# Mutating a nanobody against a bacterial HPt domain-containing protein

Target sequence: MNELKYDIKKIVEFLGGGIDETIIASLIGIFVSSVNDEFPAFAEAVAADDRSAIHKIGHKLKGSSANLGFEYFRKLCEDLEQHARNDLDFDYKAAFEQLGTEKQSIEEWFDSVKADYGL

Starting nanobody (VHH): EVQLVESGGGLVEAGGSLRLSCVASGLTFSNYNMAWFRQVPGQEREFVSHISWNGRNIYYADSVKGRFTISRDNAKNAMYLQMNELKPDDTAVYYCAARDKDGLFVINPRAPDFWGQGTQVTVSS

Modelled complex:
């Protein structure tokens, strides 16, 4: 049972309150769109073991996910980024698969609530 | 080296106005989302306002909406916060913050790449 891991009200609380839920929903939409745009290049970088590209894309997605408090997504991006930045052996494919699963979780959740905010 | 330098803080009576400036150096300013945060001692930094790298996306915290106006001038490497109808609750150190445009926006105090040193705003009752 996938209960309440994601909740716009909790994101507002994470940010300290005082931000309109409609604004937060709009920003989540921008985040999801950005992840979808980057994911093909990220997958290609992982498949090619392109440490420079893994580092660059991982850094970008870590930053945008941190803004919204998507902490597990952020941590997976950070793991990919830091290992690639330091040219370390690491199971990049396994970590990227977990990231893809988390991406899908966020998308499915957001799809289920976005109509409440006119999106 | 990147520097963000705030100015324009000071002491003002409730109902008054101040205009804060943040001047950036050591970065390509037009590639950065910019934000204002504020902090009261003993509390975490609180989001105030955001303006995107191209100036098209502007957001305000609910507590300042309608009273504060954020703007930027990319030619001068500067961001501004016009603060009207100031209240004692607006008393804080105000910080300029920057995140490159790939980060999409800046609304979380953990998101910025760079911070300024802060400028004190004190609103007397």
């Amino acid at each position: 049972m996938n209960e309440l891991k994601y909740d716009i009200k909790k994101i507002v609380e994470f940010l300290g309150g005082g931000i309109d839920e409609t604004i937060i929903a709009s920003l989540i939409g921008i985040f999801v769109s950005s992840v979808n745009d980057e994911f093909p290049a990220f997958a290609e970088a992982v498949a090619a073991d392109d440490r420079s590209a893994i580092h660059k894309i991982g850094h970008k997605l870590k930053g945008s996910s941190a803004n919204l408090g998507f902490e597990y997504f952020r941590k997976l991006c950070e793991d990919l980024e830091q290992h690639a930045r330091n040219d370390l052996d690491f199971d990049y494919k396994a970590a990227f698969e977990q990231l893809g699963t988390e991406k899908q979780s966020i998308e499915e959740w957001f799809d289920s609530v976005k109509a409440d905010y006119g999106l | 080296e990147v520097q963000l330098v705030e100015s324009g803080g000071g002491l003002v009576e409730a109902g008054g106005s101040l205009r804060l400036s943040c001047v950036a150096s050591g970065l390509t300013f037009s590639n950065y989302n910019m934000a204002w945060f504020r902090q009261v001692p003993g509390q975490e930094r609180e989001f105030v306002s955001h303006i995107s790298w191209n100036g098209r996306n502007i957001y305000y915290a609910d507590s300042v909406k309608g009273r504060f106006t954020i703007s930027r001038d990319n030619a001068k490497n500067a961001m501004y916060l016009q603060m009207n109808e100031l209240k004692p609750d607006d008393t804080a150190v105000y910080y300029c913050a920057a995140r490159d445009k790939d980060g999409l926006f800046v609304i979380n105090p953990r998101a910025p790449d760079f911070w300024g040193q802060g400028t004190q705003v004190t609103v007397s009752s």

The target was a bacterial HPt domain-containing protein, possibly represented here by just one domain. The site was mostly helical, with hydrophobic side chains such as F14, L15, I23, L27 and I30 alongside the polar K60, S64 and N67. A target loop contributed G18 and I19.

The starting nanobody met the helices through CDR3, its third binding loop, and Y59 of CDR2, while its framework residues F47 and D62 touched the target loop. Numbering is sequential along each chain and follows no antibody scheme. All structures and binding effects were computed, and none was tested by experiment.

## Trial 1: N108I

Isoleucine replaced CDR3 residue N108, which lay against target F14, L15 and N67 and hydrogen-bonded to the backbone of A66. The variant was predicted to bind worse than the start and was set aside. It could not be placed reliably on the target, perhaps because an isoleucine side chain cannot form hydrogen bonds.

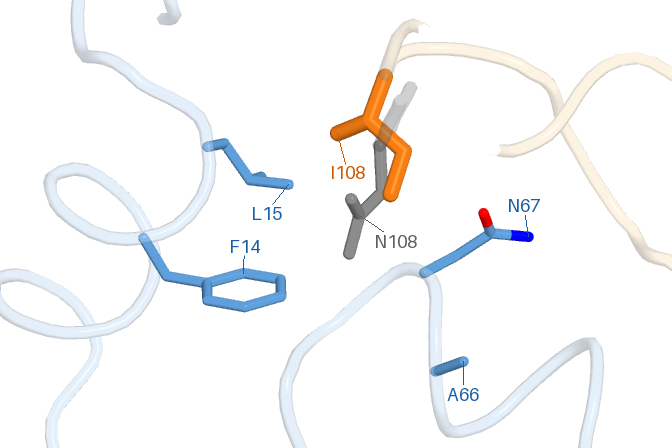
N108I is shown with the old side chain in gray, the new one in orange, and target F14, L15, A66 and N67 in blue. Dashes in these pictures mark polar contacts in a single prediction; the description keeps to bonds found in a majority of the models.

## Trial 2: G103A

G103 in CDR3, which only grazed target S64 and N67, became alanine. Predicted binding was essentially unchanged, so the start remained the current lead. The alanine backbone hydrogen-bonded to target N67, but binder I107 and N108 lost their backbone bonds to that residue, suggesting an even trade.

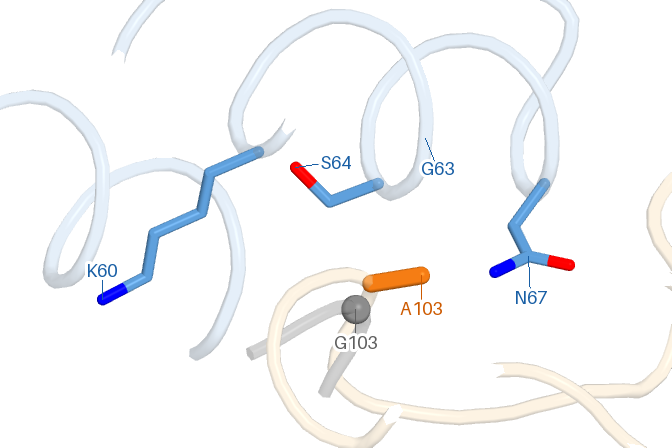
G103A is shown with target K60, G63, S64 and N67.

## Trial 3: A111F

Phenylalanine replaced A111, a CDR3 residue that scarcely reached target N67. The modelled interaction got stronger, and this variant became the current lead.

The ring rested against target A66 and N67. That added packing apparently outweighed several costs: binder N108 lost its F14 contact and A66 hydrogen bond, I107 lost its bond to N67, and D62 came near the target's like-charged D20.

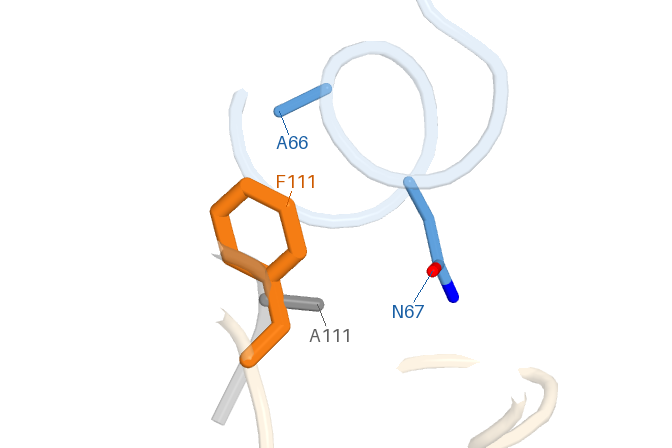
A111F is shown beside target A66 and N67.

## Trial 4: K101I and F111A

In CDR3, K101, which had no stable target contact, became isoleucine, while F111, lying against target A66 and N67, reverted to alanine. The predicted effect was negative, and the current lead kept F111.

Binder N108 regained its A66 bond, but D102 lost a salt bridge to target K60 and L104 lost contact with target I30. Undoing the previous gain could explain the result, leaving the effect of K101I unknown.

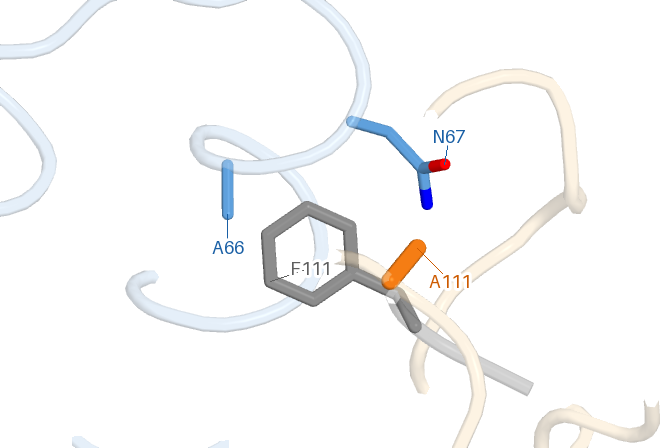
F111A is shown beside target A66 and N67.

## Trial 5: N108D

Binder N108, which touched target L15 in the current lead, became aspartate. A large predicted loss followed, with no dependable model of the complex. Aspartate is similar in shape to asparagine, so the likely trouble was its charge near hydrophobic residues or the missing amide hydrogen-bond donor. The latter would also fit N108I.

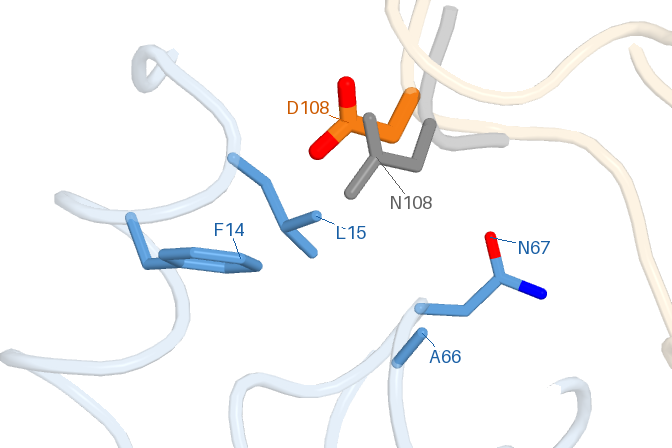
N108D appears with target F14, L15, A66 and N67.

## Trial 6: F105L and V106S

Leucine replaced F105, which contacted target L27, N67 and L68, and serine replaced its CDR3 neighbour V106, which had no persistent target partner. The pair was predicted to diminish binding sharply, and the nanobody's position became uncertain. Losing the aromatic ring may have loosened the packing, although V106S could also have disturbed the loop.

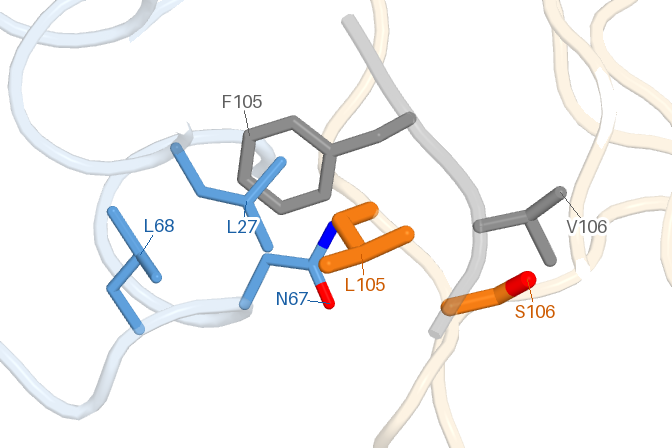
F105L and V106S are overlaid on the earlier design's pose, beside target L27, N67 and L68.

## Trial 7: D102E and I107F

This trial lengthened D102, the salt-bridge partner of target K60, to glutamate and enlarged I107, which leaned on target L27, to phenylalanine. The variant was predicted to bind far worse. No reliable arrangement emerged. Both CDR3 mutations preserved general chemical character, which suggested a problem of size or shape at one or both positions.

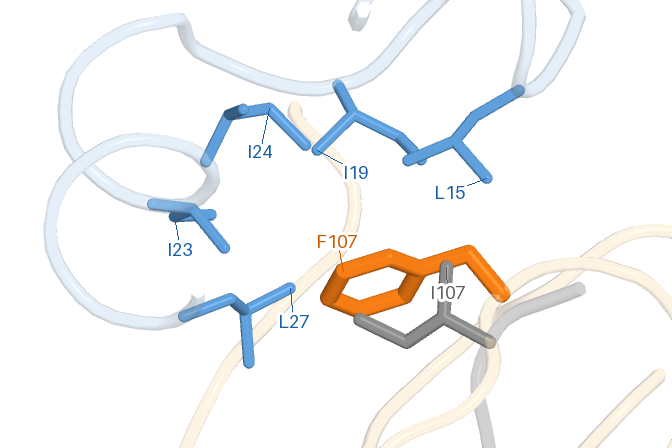
I107F appears with target L15, I19, I23, I24 and L27.

## Trial 8: G103S

Binder G103, still only brushing target S64 and N67, became serine. The modelled interaction got weaker. Serine touched target G63, but the salt bridge from binder D102 to K60 disappeared, as did the contact of F111 with N67. The new contact probably did not repay these losses elsewhere in the loop.

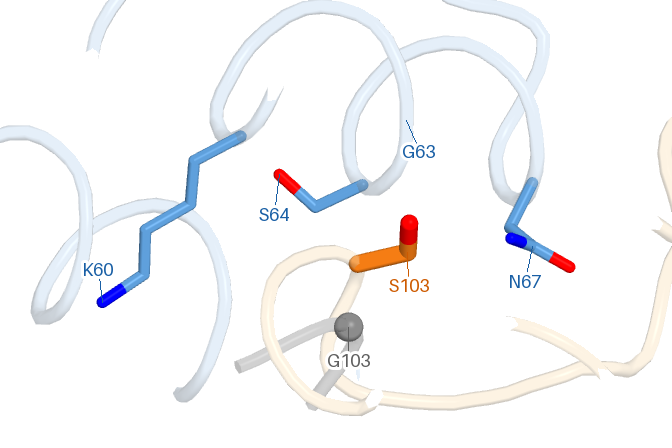
G103S is drawn with target K60, G63, S64 and N67.

## Trial 9: L104V

Valine replaced CDR3 residue L104, which nestled among target I30, F31, S34 and S64. The predicted effect was strongly negative, and the binding mode was unresolved. Valine is shorter and branches closer to the backbone, so it may have been unable to fill the same space between the helices.

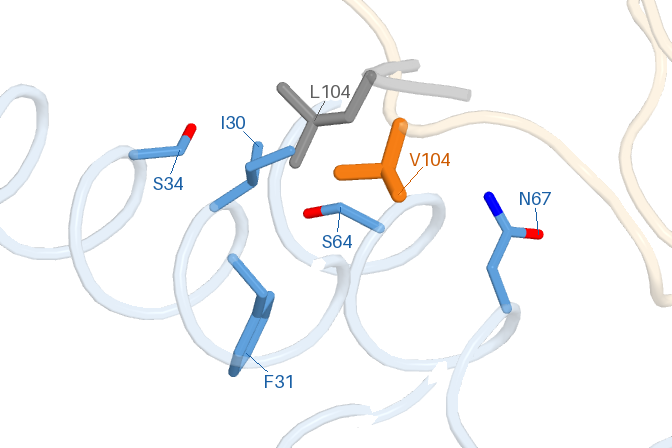
L104V is drawn with target I30, F31, S34, S64 and N67.

## Trial 10: D102K and N108S

Binder D102, paired with target K60, became lysine, and binder N108, against target L15, became serine. Together they were predicted to diminish binding greatly, leaving no trustworthy structure. A positive charge facing K60 was a plausible cause, but position 108 had already been sensitive to mutation, and the effects could not be separated.

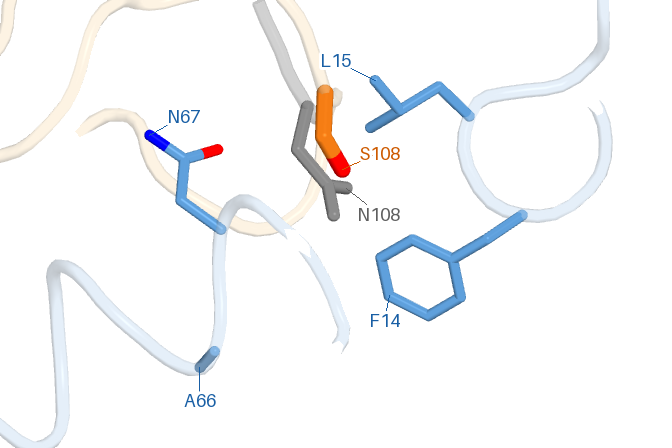
N108S is superimposed on the earlier design's pose, near target F14, L15, A66 and N67.

## Trial 11: G103L and F111A

Leucine replaced binder G103, with its marginal contacts to target S64 and N67, while F111 left target A66 and N67 by reverting to alanine. The combination was predicted to boost binding and became the current lead.

L103 reached target K60 and formed a backbone hydrogen bond to N67. Binder R99 also bonded to N67, and N108 recovered its bond to the A66 backbone. This design differed from the start only by G103L, so the gain over the start belonged to leucine. Alanine had made the same backbone bond without benefit and serine had been unfavorable, suggesting that the larger nonpolar side chain mattered.

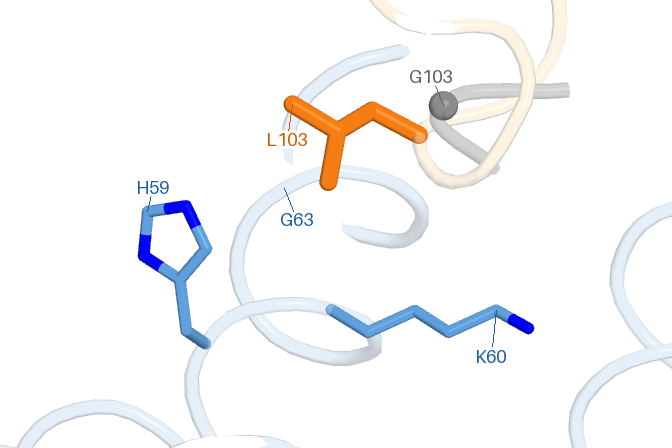
G103L is shown near target H59, K60 and G63.

## Trial 12: L104I

Binder L104, still seated among target I30, F31, S34 and S64, became its isomer isoleucine. The modelled interaction got much weaker, and the complex was poorly defined. Since the volume was unchanged, shape was the likely issue: isoleucine, like valine, branches at the beta carbon, whereas leucine branches farther out.

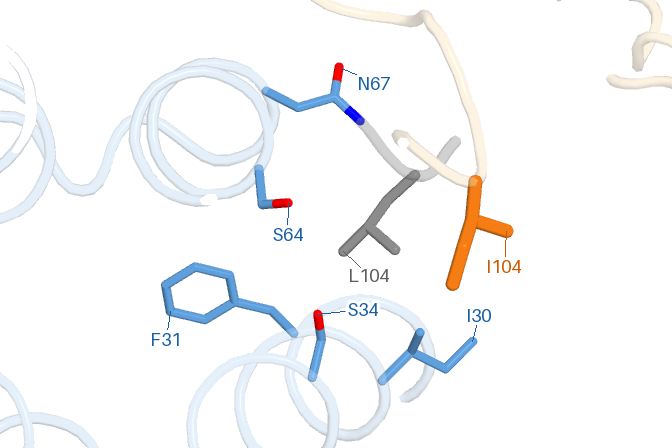
L104I is shown among target I30, F31, S34, S64 and N67.

## Trial 13: L104F and N108I

Phenylalanine replaced binder L104 in that same patch, and isoleucine replaced N108, which now touched target F14, L15 and N67 and bonded to A66. The predicted loss was large, with no credible placement on the target. The ring may have been too bulky, but N108I had been unfavorable alone, so L104F could not be judged separately.

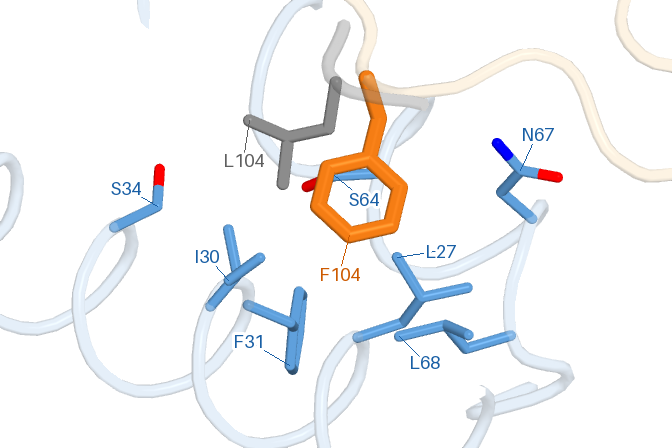
L104F appears with target L27, I30, F31, S34, S64, N67 and L68.

## Trial 14: D100E and L103S

In CDR3, D100, which made no lasting target contact, became glutamate, and L103, which touched target K60 and bonded to N67, became serine. This variant was predicted to bind much worse, and its contacts could not be read reliably. Removing the favorable leucine may have contributed, but this trial alone could not distinguish the mutations.

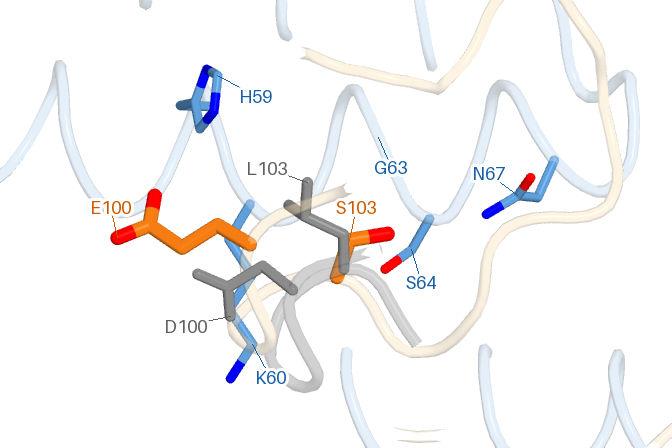
L103S and D100E appear with target H59, K60, G63, S64 and N67.

## Trial 15: D100E

Binder D100, without a regular partner on the target, next became glutamate on its own. The predicted effect was severely negative, and no convincing complex was obtained. D100E could therefore have accounted for the previous loss by itself. Target contacts did not explain why, though aspartate may have supported the shape of CDR3.

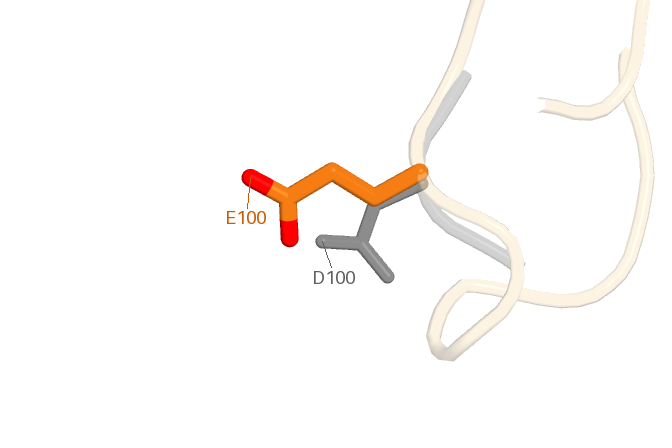
D100E is shown with no target residue near enough to draw.

## Trial 16: Y59K

Lysine replaced Y59 in CDR2, which lay against target I23 and L27. The modelled interaction became far weaker, and the nanobody had no well-defined position. Exchanging a broad aromatic surface for a flexible, charged chain probably suited these hydrophobic residues poorly.

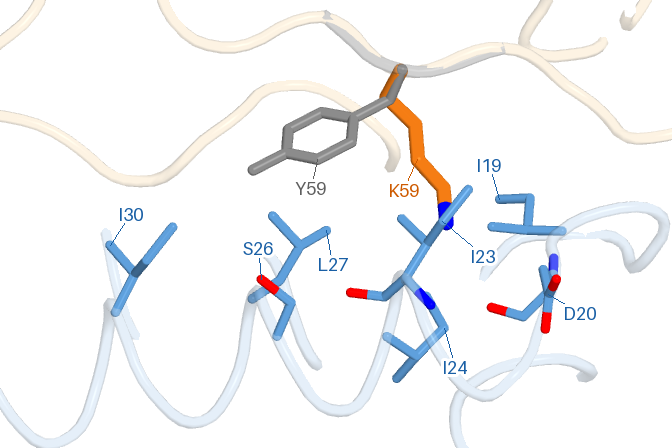
Y59K is overlaid on the earlier design's pose, near target residues including I19, I23, L27 and I30.

## Trial 17: R99G

Glycine replaced CDR3 residue R99, which touched target G63 and hydrogen-bonded to its backbone and to N67. The variant was predicted to bind better and became the current lead.

G99 had no consistent target contact, but the loop's other interactions shifted. Binder L103 moved its packing from target K60 to G63, N108 switched its hydrogen bond from the A66 backbone to that of N67, and R110 gained a bond to the F14 backbone. Removing the bulky arginine may have let CDR3 settle more comfortably.

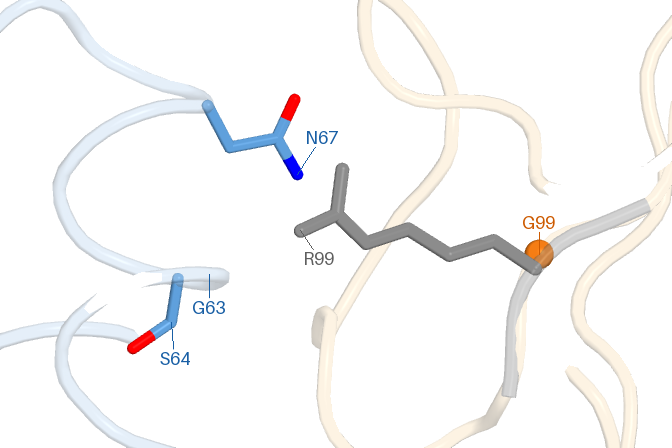
R99G is shown near target G63, S64 and N67.

## The final design

The best design overall carried R99G and G103L: EVQLVESGGGLVEAGGSLRLSCVASGLTFSNYNMAWFRQVPGQEREFVSHISWNGRNIYYADSVKGRFTISRDNAKNAMYLQMNELKPDDTAVYYCAAGDKDLLFVINPRAPDFWGQGTQVTVSS

It was predicted to bind far better than the start, with moderate confidence in the modelled interface.

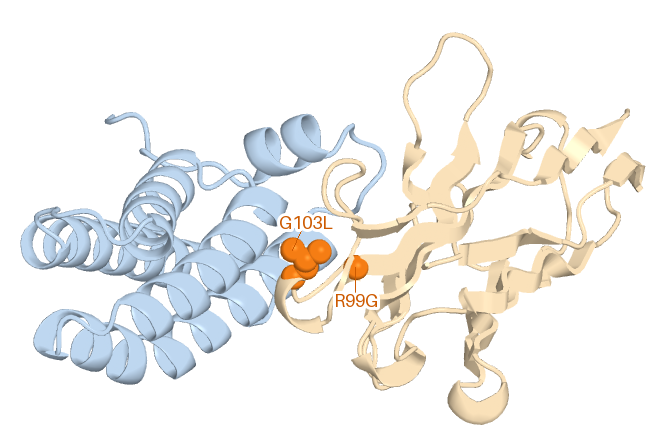
The final complex shows the target in pale blue and the binder in pale orange, with orange spheres marking the changes from the start, R99G and G103L.

## What this target wants from a binder

The predictions favored a hydrophobic core of closely fitted shapes. Binder L104 sat among target I30, F31, S34 and S64, while Y59, F105 and I107 gathered around target L27. Single mutations supported keeping leucine at 104 and tyrosine at 59, whereas the evidence for F105 and I107 came from their contacts and from paired mutations.

Around that core, the favored design offered hydrogen bonds to target N67 from the backbones of L103 and F105 and from the amide of N108. Binder D102 and K65 formed salt bridges with target K60 and D20, respectively, although neither was tested alone. Leucine was preferred at 103 and glycine over arginine at 99. Phenylalanine at 111 gave a predicted gain but was never combined with either.

The predictions argued against beta-branched residues at binder position 104, lysine at 59, and isoleucine or aspartate at 108. They also favored leaving D100 alone, since even a conservative mutation without direct target contact brought a large predicted loss.